# Designing an antibody against the toxin RelE

An aspartate in a surface loop marks this site on RelE, an addiction module toxin from Lactobacillaceae. The starting antibody Fv surrounds it with heavy-chain side chains and also reaches a nearby helix.

Target sequence: MYAVKYEPQFKKDYKKFKKDHPELIKDFKNTVNQLVNKGKVGDGYDLHPLDKRGGNCSGHFDYHLSDGKVDVVVIYKPHKTNPIIRLVRIGNHGDLFEGKETY

Starting design: VH: EVQLVESGGGLVQPGGSLRLSCAASGFTFSNFVMNWVRQAPGKGLEWVSYISRLSSLIYYADSVKGRFTISRDNAKNSLYLQMNSLRAEDTAVYYCARLVRRRHGPEEGLVFDYWGQGTLVTVSS VL: DIVMTQSPLSLPVTPGEPASISCRSSQSLLNSNGNNLLDWYLQKPGQSPQLLIYLVSYRASGVPDRFSGSGSGTDFTLKISRVEAEDVGVYYCMQSLELFTFGQGTRLEIK

Predicted starting complex, target first:
């Protein structure tokens, strides 16, 4: 079992996400359950490590909550040694990456 | 081993209805976006419909909107296509297809990595 | 809607010779991240389609290196450097920028 922590920016992102995509709220909650139980999302979500994020913050990952016309990405960071996962961001590529695959 | 097996095809008159099924095995079905793609005899491929993992997003080709309904039952590892008001131009082999994201470095895109063997629907008087 | 146009529609080839198939889209397939969302599928006789090339130029697992893809924007090409008997079938390009649209297909035959 993993503890899931929410960063302050994630809480802000989540308010916008709920407004823009209420139809995906249960999909998001389902992925959180997978993170709690397994420490990662399942094989169909195409887990992707992000580029280097500085110092001992390595290990950021993204997954797509949706595939196709709707663009919703979740960024998370597992702790190196403890069963802890930090949810960092949620939103579309433009809002999260400013048009680049960097965080 | 990933398997997709379509069933429910057959001969039906114009205006009739038919329900297709696709049985999935060898993977966690509920984690994958699923699609229907059809191929009229001697013709090319046409995407028909898309359903997200938990049915939160559903899309249709314009040619079938209002007549076809895609659904899934994740507890049964099954995908469905309800086809109503069938027309002669709906005559095709119908494929169940699994959608995945492929990556190469920073590049990514969506592809159909596994297809069933198809089920034939014939709409004829 | 994005229209995908292939040429030729029929391609008879002598074994051992090269083959080239063109795919043109009615609008650019470049997405906001700079990726061209163009893929190639092969349907061998009596079989379901299979992924051949993704993201213009990357071979799917198990695809021989005699297959190569190129292009950008609206113009894309699939090449087979030396056609073998097992390469017969119908080749489809597909755009995935806005849902999915296939080209009409190119039937490759041994003459």
């Amino acid at each position: 079992m993993y503890a899931v922590k929410y960063e302050p920016q994630f809480k802000k992102d989540y308010k916008k996400f709920k407004k823009d995509h209420p139809e995906l709220i249960k999909d998001f909650k389902n992925t959180v359950n997978q993170l709690v139980n397994k420490g990662k999302v399942g094989d169909g979500y195409d887990l992707h490590p992000l580029d280097k994020r500085g110092g001992n913050c390595s290990g950021h990952f993204d997954y797509h909550l949706s595939d196709g016309k709707v663009d919703v990405v979740v960024i998370y960071k597992p702790h190196k040694t403890n069963p802890i996962i930090r949810l960092v961001r949620i939103g579309n590529h433009g809002d999260l990456f400013e048009g680049k695959e960097t965080y | 081993e990933v398997q997709l097996v379509e069933s429910g095809g057959g001969l039906v008159q114009p205006g009739g209805s038919l329900r297709l099924s696709c049985a999935a095995s060898g993977f966690t079905f509920s984690n994958f976006v699923m699609n229907w793609v059809r191929q009229a005899p001697g013709k090319g491929l046409e995407w028909v419909s898309y359903i997200s993992r938990l049915s939160s997003l559903i899309y249709y080709a314009d040619s079938v909107k209002g007549r076809f309904t895609i659904s899934r039952d994740n507890a049964k590892n099954s995908l469905y296509l309800q086809m109503n008001s069938l027309r002669a131009e709906d005559t095709a082999v119908y494929y169940c297809a699994r959608l995945v994201r492929r990556r190469h470095g920073p590049e990514e895109g969506l592809v159909f990595d596994y297809w069933g063997q198809g089920t034939l629907v014939t709409v004829s008087s | 809607d994005i229209v995908m146009t292939q040429s030729p529609l029929s391609l008879p080839v002598t074994p051992g010779e090269p083959a080239s198939i063109s795919c043109r889209s009615s609008q650019s397939l470049l997405n906001s991240n700079g990726n061209n969302l163009l893929d190639w599928y092969l349907q061998k006789p009596g079989q379901s389609p299979q992924l051949l090339i993704y993201l213009v130029s990357y071979r799917a697992s198990g695809v021989p290196d005699r297959f190569s893809g190129s292009g950008s924007g609206t113009d894309f090409t699939l090449k087979i450097s030396r056609v073998e008997a097992e390469d017969v079938g119908v080749y489809y390009c597909m755009q995935s920028l806005e849902l999915f649209t296939f080209g009409q297909g190119t039937r490759l035959e041994i003459k």

That aspartate is the target's Asp67. Numbering runs sequentially along each chain, not by an antibody scheme. All structures and changes in binding described here are computed, and none has been measured. Each mutant is built on the current lead, the best design so far, and compared with it.

## 1. Heavy-chain E108S

Is binding to the target diminished in this mutant?

Prediction: No, it is enhanced. Heavy-chain Glu108, in CDR-H3, hydrogen-bonds to target His64 but holds its negative charge near target Asp46. Serine makes no lasting contact, so the gain probably comes from relieving repulsion. Heavy-chain Arg101 also gains a salt bridge to target Asp71, while heavy-chain Arg103 loses its links to target Asp62 and the Asp46 backbone. This mutant becomes the current lead.

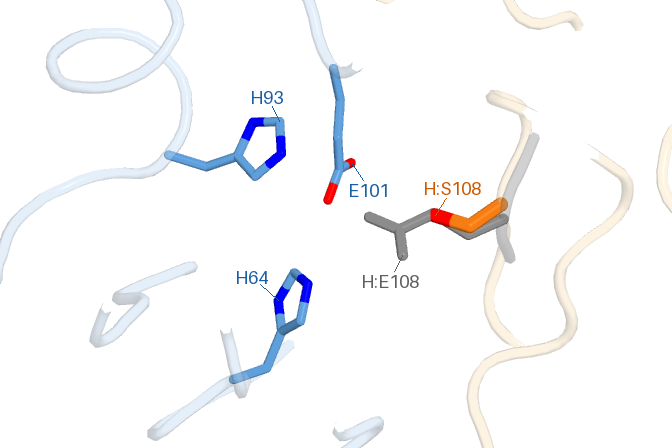
Heavy-chain E108S near target His64, His93 and Glu101, with the old side chain gray, the new one orange and target residues blue. These views use one predicted model apiece and draw its polar contacts as dashes; some don't hold up in repeat predictions, and the text doesn't count them.

## 2. Heavy-chain N31G, S56Y and R103I

For binding, is this mutant an upgrade or a downgrade?

Prediction: A large downgrade. In the lead, heavy-chain Asn31 rests against target Tyr45, Ser56 hydrogen-bonds to target Asp27, and Arg103 engages target Asp46 and His48. The mutant cannot be placed reliably on the target. Isoleucine cannot replace arginine's salt bridge, but any of the swaps could be responsible.

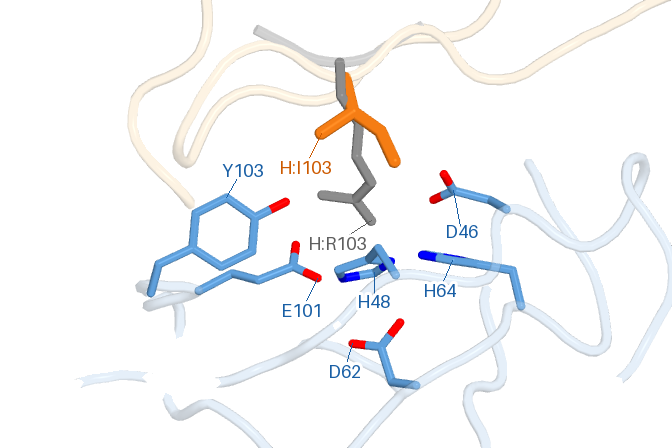
Heavy-chain R103I, laid onto the earlier pose, near target Asp46, His48, Asp62 and His64.

## 3. Heavy-chain F32W and R53K

Can I order this mutant without worrying about losing binding?

Prediction: Yes, binding should improve. In CDR-H1, Trp32 lies against target Asp43 and Gly44 as phenylalanine did, perhaps covering them more fully. In CDR-H2, Lys53 keeps arginine's contacts with target Gly44, Tyr45 and Asp67, losing a hydrogen bond to the Leu65 backbone. Heavy-chain Leu54 gains a backbone hydrogen bond to target Lys26, and light-chain Asn33 meets target Gly99. Neither swap can be credited alone, and both enter the current lead.

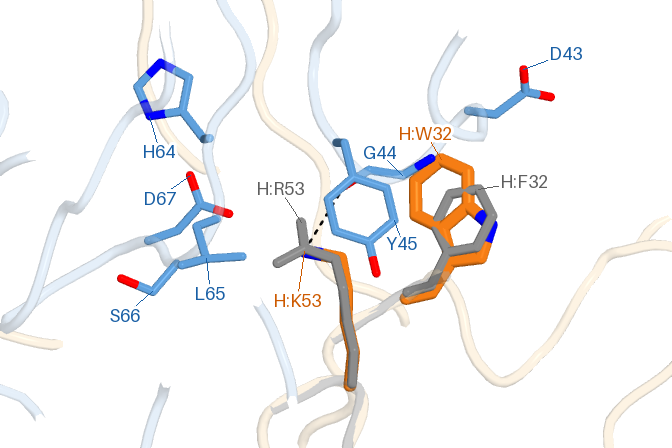
Heavy-chain F32W and R53K with target Asp43, Gly44, Tyr45 and Asp67.

## 4. Heavy-chain L57S

Up, down or flat: where does binding go after this swap?

Prediction: Sharply down. Leu57, in CDR-H2, nestles against target Glu23, Leu24 and Val70. With serine, no dependable complex emerges. A small polar side chain presumably cannot cover this largely hydrophobic patch.

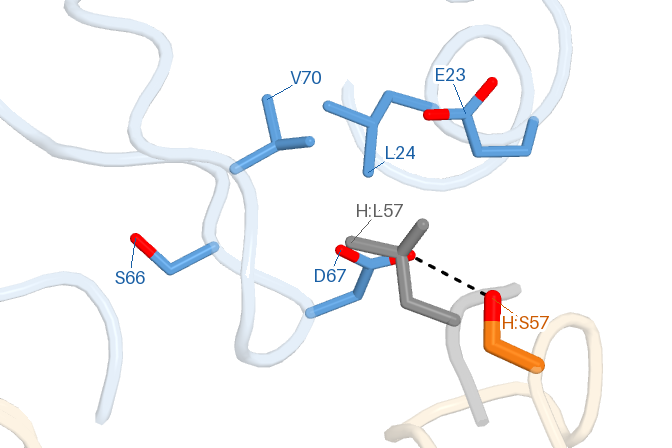
Heavy-chain L57S beside target Glu23, Leu24 and Val70.

## 5. Heavy-chain R101W

Would this mutant be a stronger or a weaker candidate?

Prediction: Much weaker, it seems. Arg101, in CDR-H3, touches target His64 and forms salt bridges with target Asp46, Asp67 and Asp71. Neutral tryptophan cannot form those bridges, and the binding position becomes uncertain. In this background, the ring apparently fails to repay the loss.

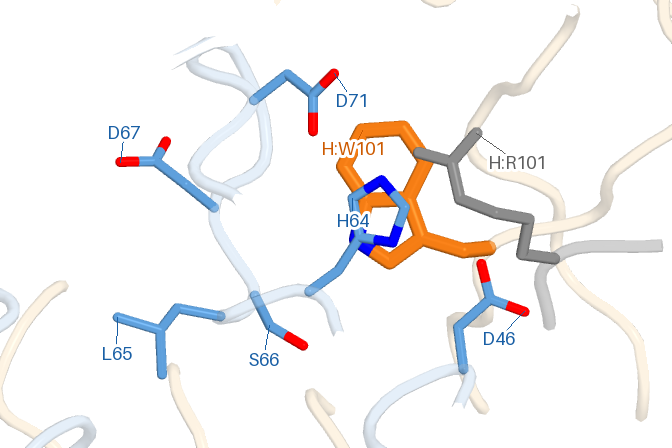
Heavy-chain R101W among target Asp46, His64, Asp67 and Asp71.

## 6. Heavy-chain N31D and R101W, light-chain N33Q

Is binding diminished in this mutant?

Prediction: Yes, greatly. Besides removing Arg101's salt bridges, it alters heavy-chain Asn31 beside target Tyr45 and light-chain Asn33, whose backbone hydrogen-bonds to that of target Gly99. The complex is again uncertain, so the added swaps do not rescue tryptophan.

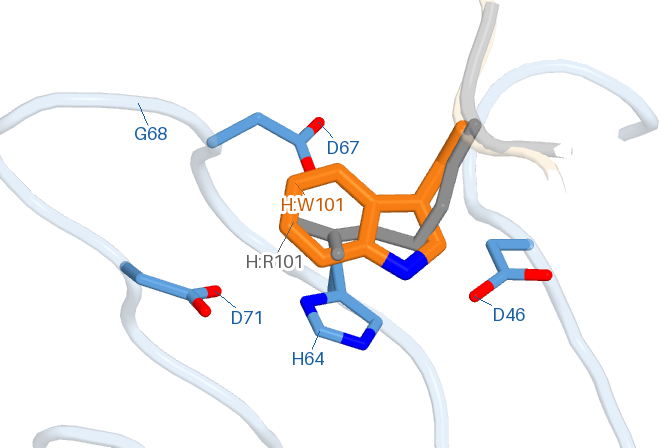
Heavy-chain R101W, laid onto the earlier pose, near target Asp46, His64, Asp67 and Asp71.

## 7. Heavy-chain R103Y, light-chain S32I

Is this pair an upgrade or a downgrade for binding?

Prediction: A steep downgrade. Heavy-chain Tyr103 still touches target His48 and hydrogen-bonds to His64, but arginine's salt bridge to Asp46 is gone. Light-chain Ser32 only grazes target Glu98 and Gly99, and isoleucine makes no lasting contact. Losses elsewhere include the bridge from heavy-chain Lys53 to target Asp67. The missing charge is the likelier cause, though neither swap is tested alone.

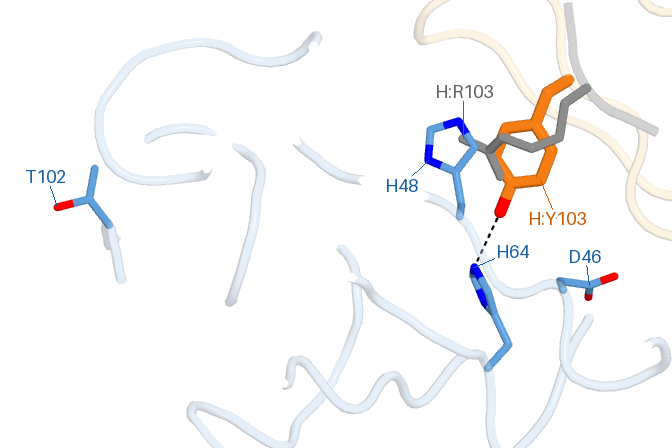
Heavy-chain R103Y with target Asp46, His48 and His64.

## 8. Heavy-chain N31D and R101W, light-chain E98K

Can I order this combination and expect to keep binding?

Prediction: No, binding likely drops a long way. Heavy-chain Trp101 lies against target Asp46, His64 and Asp67, without arginine's salt bridges. Heavy-chain Asp31 trades contact with target Tyr45 for a hydrogen bond to Gln34. Light-chain position 98, in CDR-L3, has no steady partner before or after. The new contacts apparently do not offset the lost ones.

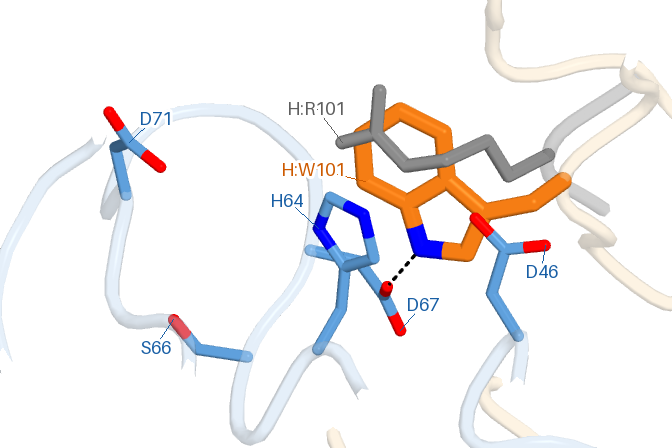
Heavy-chain R101W beside target Asp46, His64, Ser66, Asp67 and Asp71.

## 9. Heavy-chain V33T

Does binding go up, go down or stay flat?

Prediction: Flat. Val33, in CDR-H1, makes no lasting target contact. Threonine is similar in size and adds a hydroxyl that hydrogen-bonds to target Asp67. That bond may add little while heavy-chain Lys53 and Arg101 already pair with the aspartate. The current lead keeps valine.

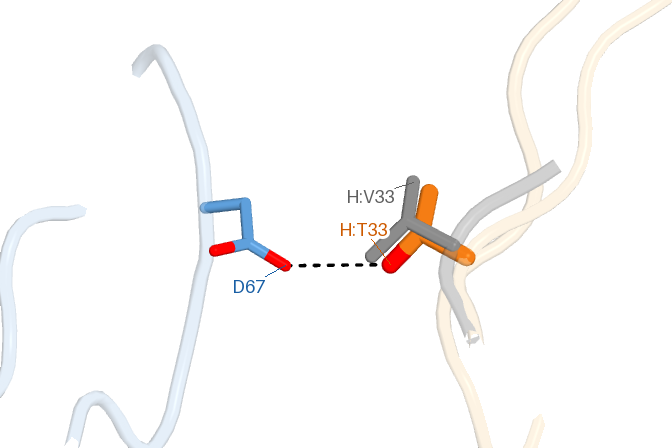
Heavy-chain V33T beside target Asp67.

## 10. Light-chain N33Q

Does this swap make a stronger or a weaker candidate?

Prediction: Neither; it seems equivalent. The longer amide in CDR-L1 leaves target Gly99 and touches His93 instead. Salt bridges from heavy-chain Lys53 to target Asp67 and from heavy-chain Arg101 to target Asp46 also drop out, with no evident net cost. The lead is unchanged.

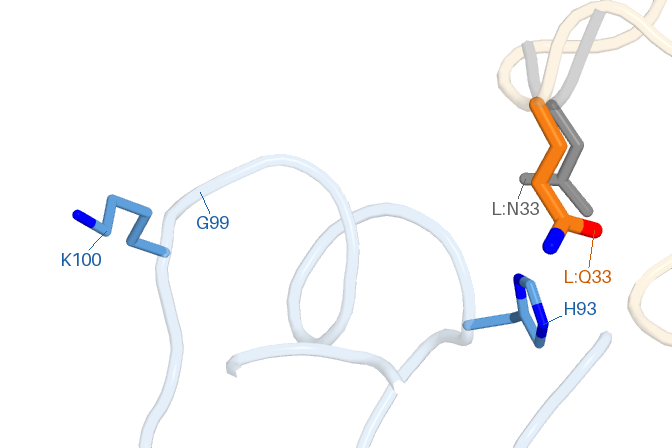
Light-chain N33Q near target His93, Gly99 and Lys100.

## 11. Heavy-chain N31D, V100T and R101W

Is binding diminished by these swaps?

Prediction: Yes, severely. Val100, in CDR-H3, has no steady target contact to lose, whereas Asn31 touches target Tyr45 and Arg101 pairs with the target's aspartates. The mutant finds no trustworthy placement. A hydroxyl at position 100 does not appear to compensate.

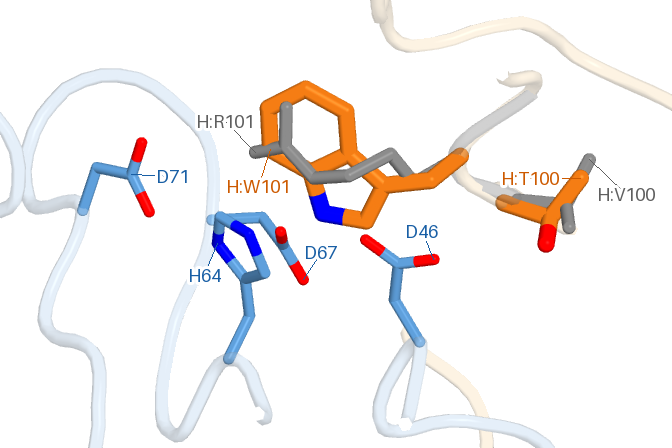
Heavy-chain V100T and R101W, laid onto the earlier pose, near target Asp46, His64, Asp67 and Asp71.

## 12. Heavy-chain R101W, light-chain N33Q

For binding, is this combination an upgrade or a downgrade?

Prediction: A major downgrade. The swaps replace the arginine among the target's aspartates and the asparagine at target Gly99, and the complex is poorly defined. Since N33Q alone is neutral, R101W is the probable cause.

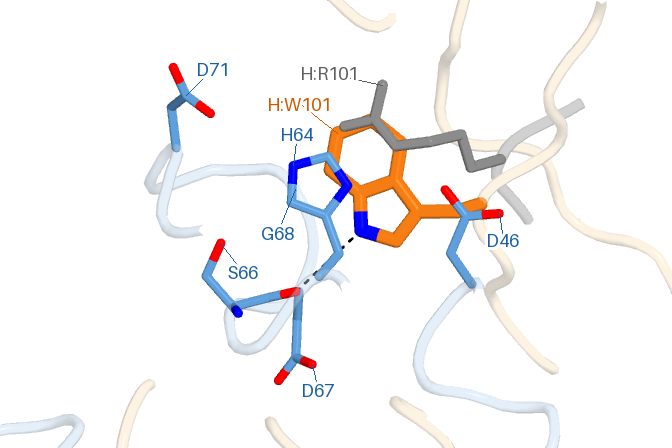
Heavy-chain R101W near target Asp46, His64, Asp67, Gly68 and Asp71.

## 13. Heavy-chain V33T and R101W, light-chain N33Q

Can I order this mutant without fear of losing binding?

Prediction: Yes, binding should improve. Heavy-chain Thr33 and Trp101 both hydrogen-bond to target Asp67, and the tryptophan ring lies across target Asp46, His64 and Asp67. Light-chain Gln33 leaves target Gly99 to touch and hydrogen-bond to His93.

Only V33T separates this from mutant 12, so a swap that is neutral alone is decisive here. Its hydroxyl plausibly helps satisfy Asp67 once arginine is gone. Whether Gln33 is needed is untested. All three swaps enter the current lead.

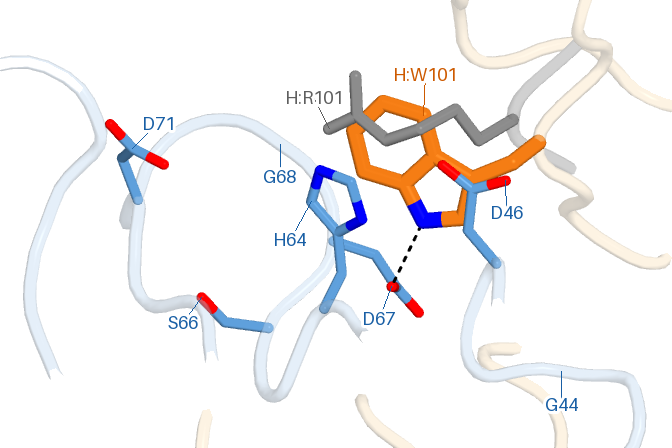
Heavy-chain R101W with target Gly44, Asp46, His64 and Asp67.

## 14. Heavy-chain Y59E

Up, down or flat: what happens to binding?

Prediction: Far down. Tyr59, in CDR-H2, leans on target Lys69. Glutamate could in principle pair with lysine, yet makes no lasting contact. Heavy-chain Tyr50 also loses its hydrogen bond to the target's Asp67 backbone, and Trp101 no longer packs against Asp67. The aromatic ring may help seat this target loop.

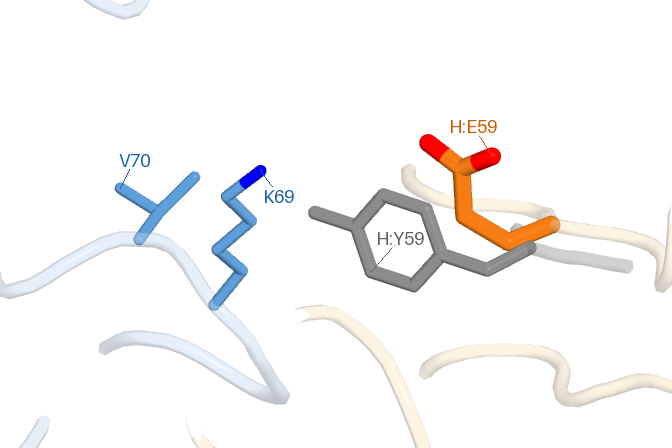
Heavy-chain Y59E beside target Lys69 and Val70.

## 15. Heavy-chain L57I and W101F

Would these swaps give a stronger or a weaker candidate?

Prediction: Far weaker, it seems. The antibody shifts position. Ile57 loses leucine's hold on target Leu24 and Val70, and Phe101 keeps none of tryptophan's target contacts. Isoleucine branches closer to the backbone, and phenylalanine lacks a ring NH to offer target Asp67. Either difference could be responsible.

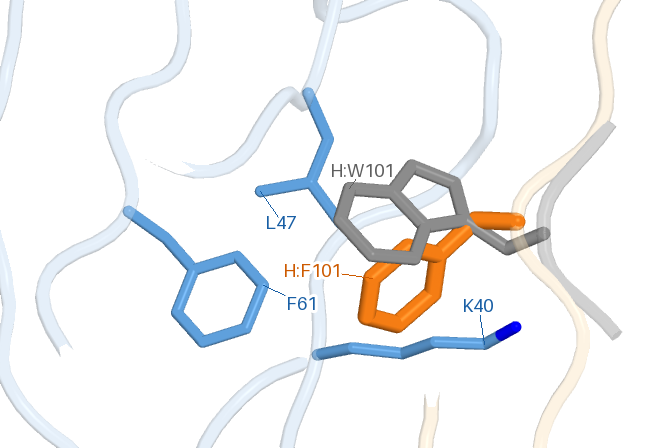
Heavy-chain W101F, with the old binder laid onto the new pose, near target Lys40, Leu47 and Phe61.

## 16. Heavy-chain L54Y, light-chain Q33Y

Is binding diminished with these tyrosines?

Prediction: Yes, markedly. Heavy-chain Leu54, in CDR-H2, lies along target Lys26, Asp27 and Asn30. Tyrosine retains Asp27 and Asn30 but loses Lys26, including the backbone hydrogen bond. Light-chain Tyr33 touches target His93 without glutamine's hydrogen bond. The rings may be too bulky, but their effects cannot be separated.

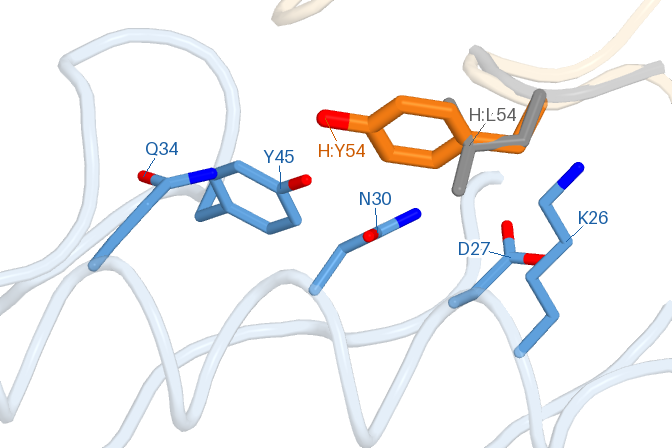
Heavy-chain L54Y near target Lys26, Asp27 and Asn30.

## 17. Heavy-chain Y59K

Is this swap an upgrade or a downgrade for binding?

Prediction: A big downgrade. Lysine loses tyrosine's contact with target Lys69, although light-chain Glu98 gains a salt bridge to that residue. Heavy-chain Tyr50 and Trp101 lose the same Asp67 contacts as with Y59E. Since both charges fare badly, the missing ring is the likelier explanation.

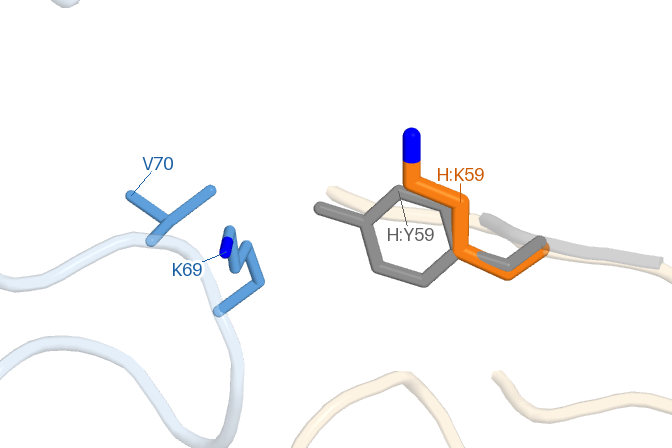
Heavy-chain Y59K beside target Lys69 and Val70.

## 18. Heavy-chain L110Y

Can I order this swap and count on keeping binding?

Prediction: No, binding likely falls sharply. Leu110, in CDR-H3, sits against target Asp67. With tyrosine, the complex cannot be modelled with confidence, perhaps because the space around the aspartate is too crowded for the larger ring.

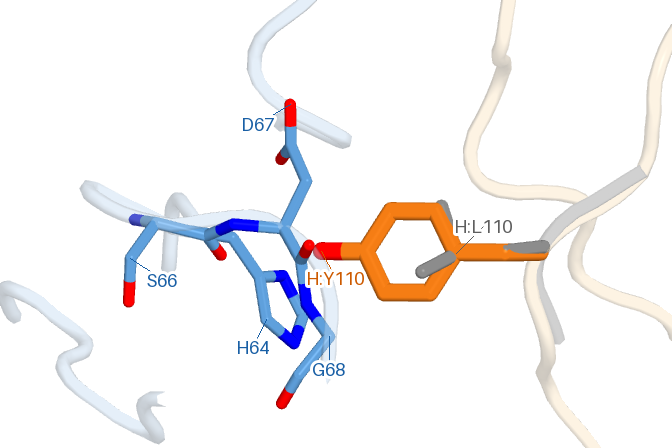
Heavy-chain L110Y, laid onto the earlier pose, near target His64, Ser66, Asp67 and Gly68.

## What the target wants

The best design overall is mutant 13, carrying heavy-chain F32W, V33T, R53K, R101W and E108S with light-chain N33Q. It is predicted to bind far better than the start, through a confidently modelled interface.

Final design: VH: EVQLVESGGGLVQPGGSLRLSCAASGFTFSNWTMNWVRQAPGKGLEWVSYISKLSSLIYYADSVKGRFTISRDNAKNSLYLQMNSLRAEDTAVYYCARLVWRRHGPESGLVFDYWGQGTLVTVSS VL: DIVMTQSPLSLPVTPGEPASISCRSSQSLLNSQGNNLLDWYLQKPGQSPQLLIYLVSYRASGVPDRFSGSGSGTDFTLKISRVEAEDVGVYYCMQSLELFTFGQGTRLEIK

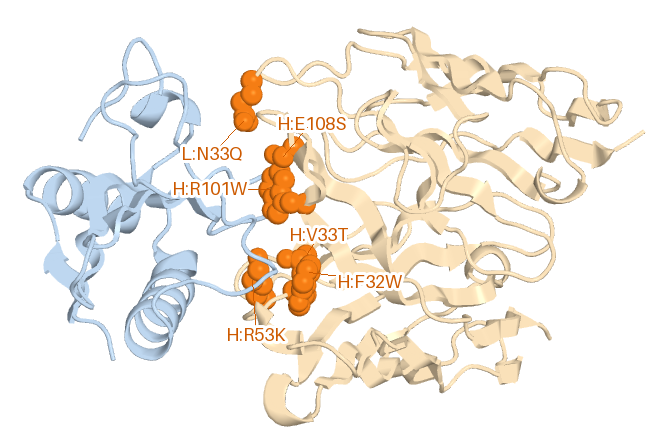
The final complex, with the target pale blue, the binder pale orange and side chains that differ from the start as orange spheres.

The predictions favor enclosing target Asp67 with heavy-chain residues: hydrogen bonds from Thr33, Tyr50 and Trp101, a positive charge at 53, and a compact leucine at 110. Tryptophan at 101 pays off only in the design that also has Thr33; otherwise arginine is preferred.

Around that center, they favor heavy-chain Arg103 at target Asp46 and His48, an aromatic heavy-chain 32 over target Asp43 and Gly44, and heavy-chain Tyr59 against target Lys69. Heavy-chain Leu57 covers target Leu24 and Val70, while heavy-chain Leu54 and Ser56 meet the helix around target Asp27. Light-chain position 33 accepts either amide. The evidence for heavy-chain 32, 53, 54, 56 and 103 comes only from combined swaps.

In the heavy chain, the predictions argue against an acid at 108 near target Asp46, a small polar residue at 57, either charge in place of the ring at 59, and a bulky aromatic at 110.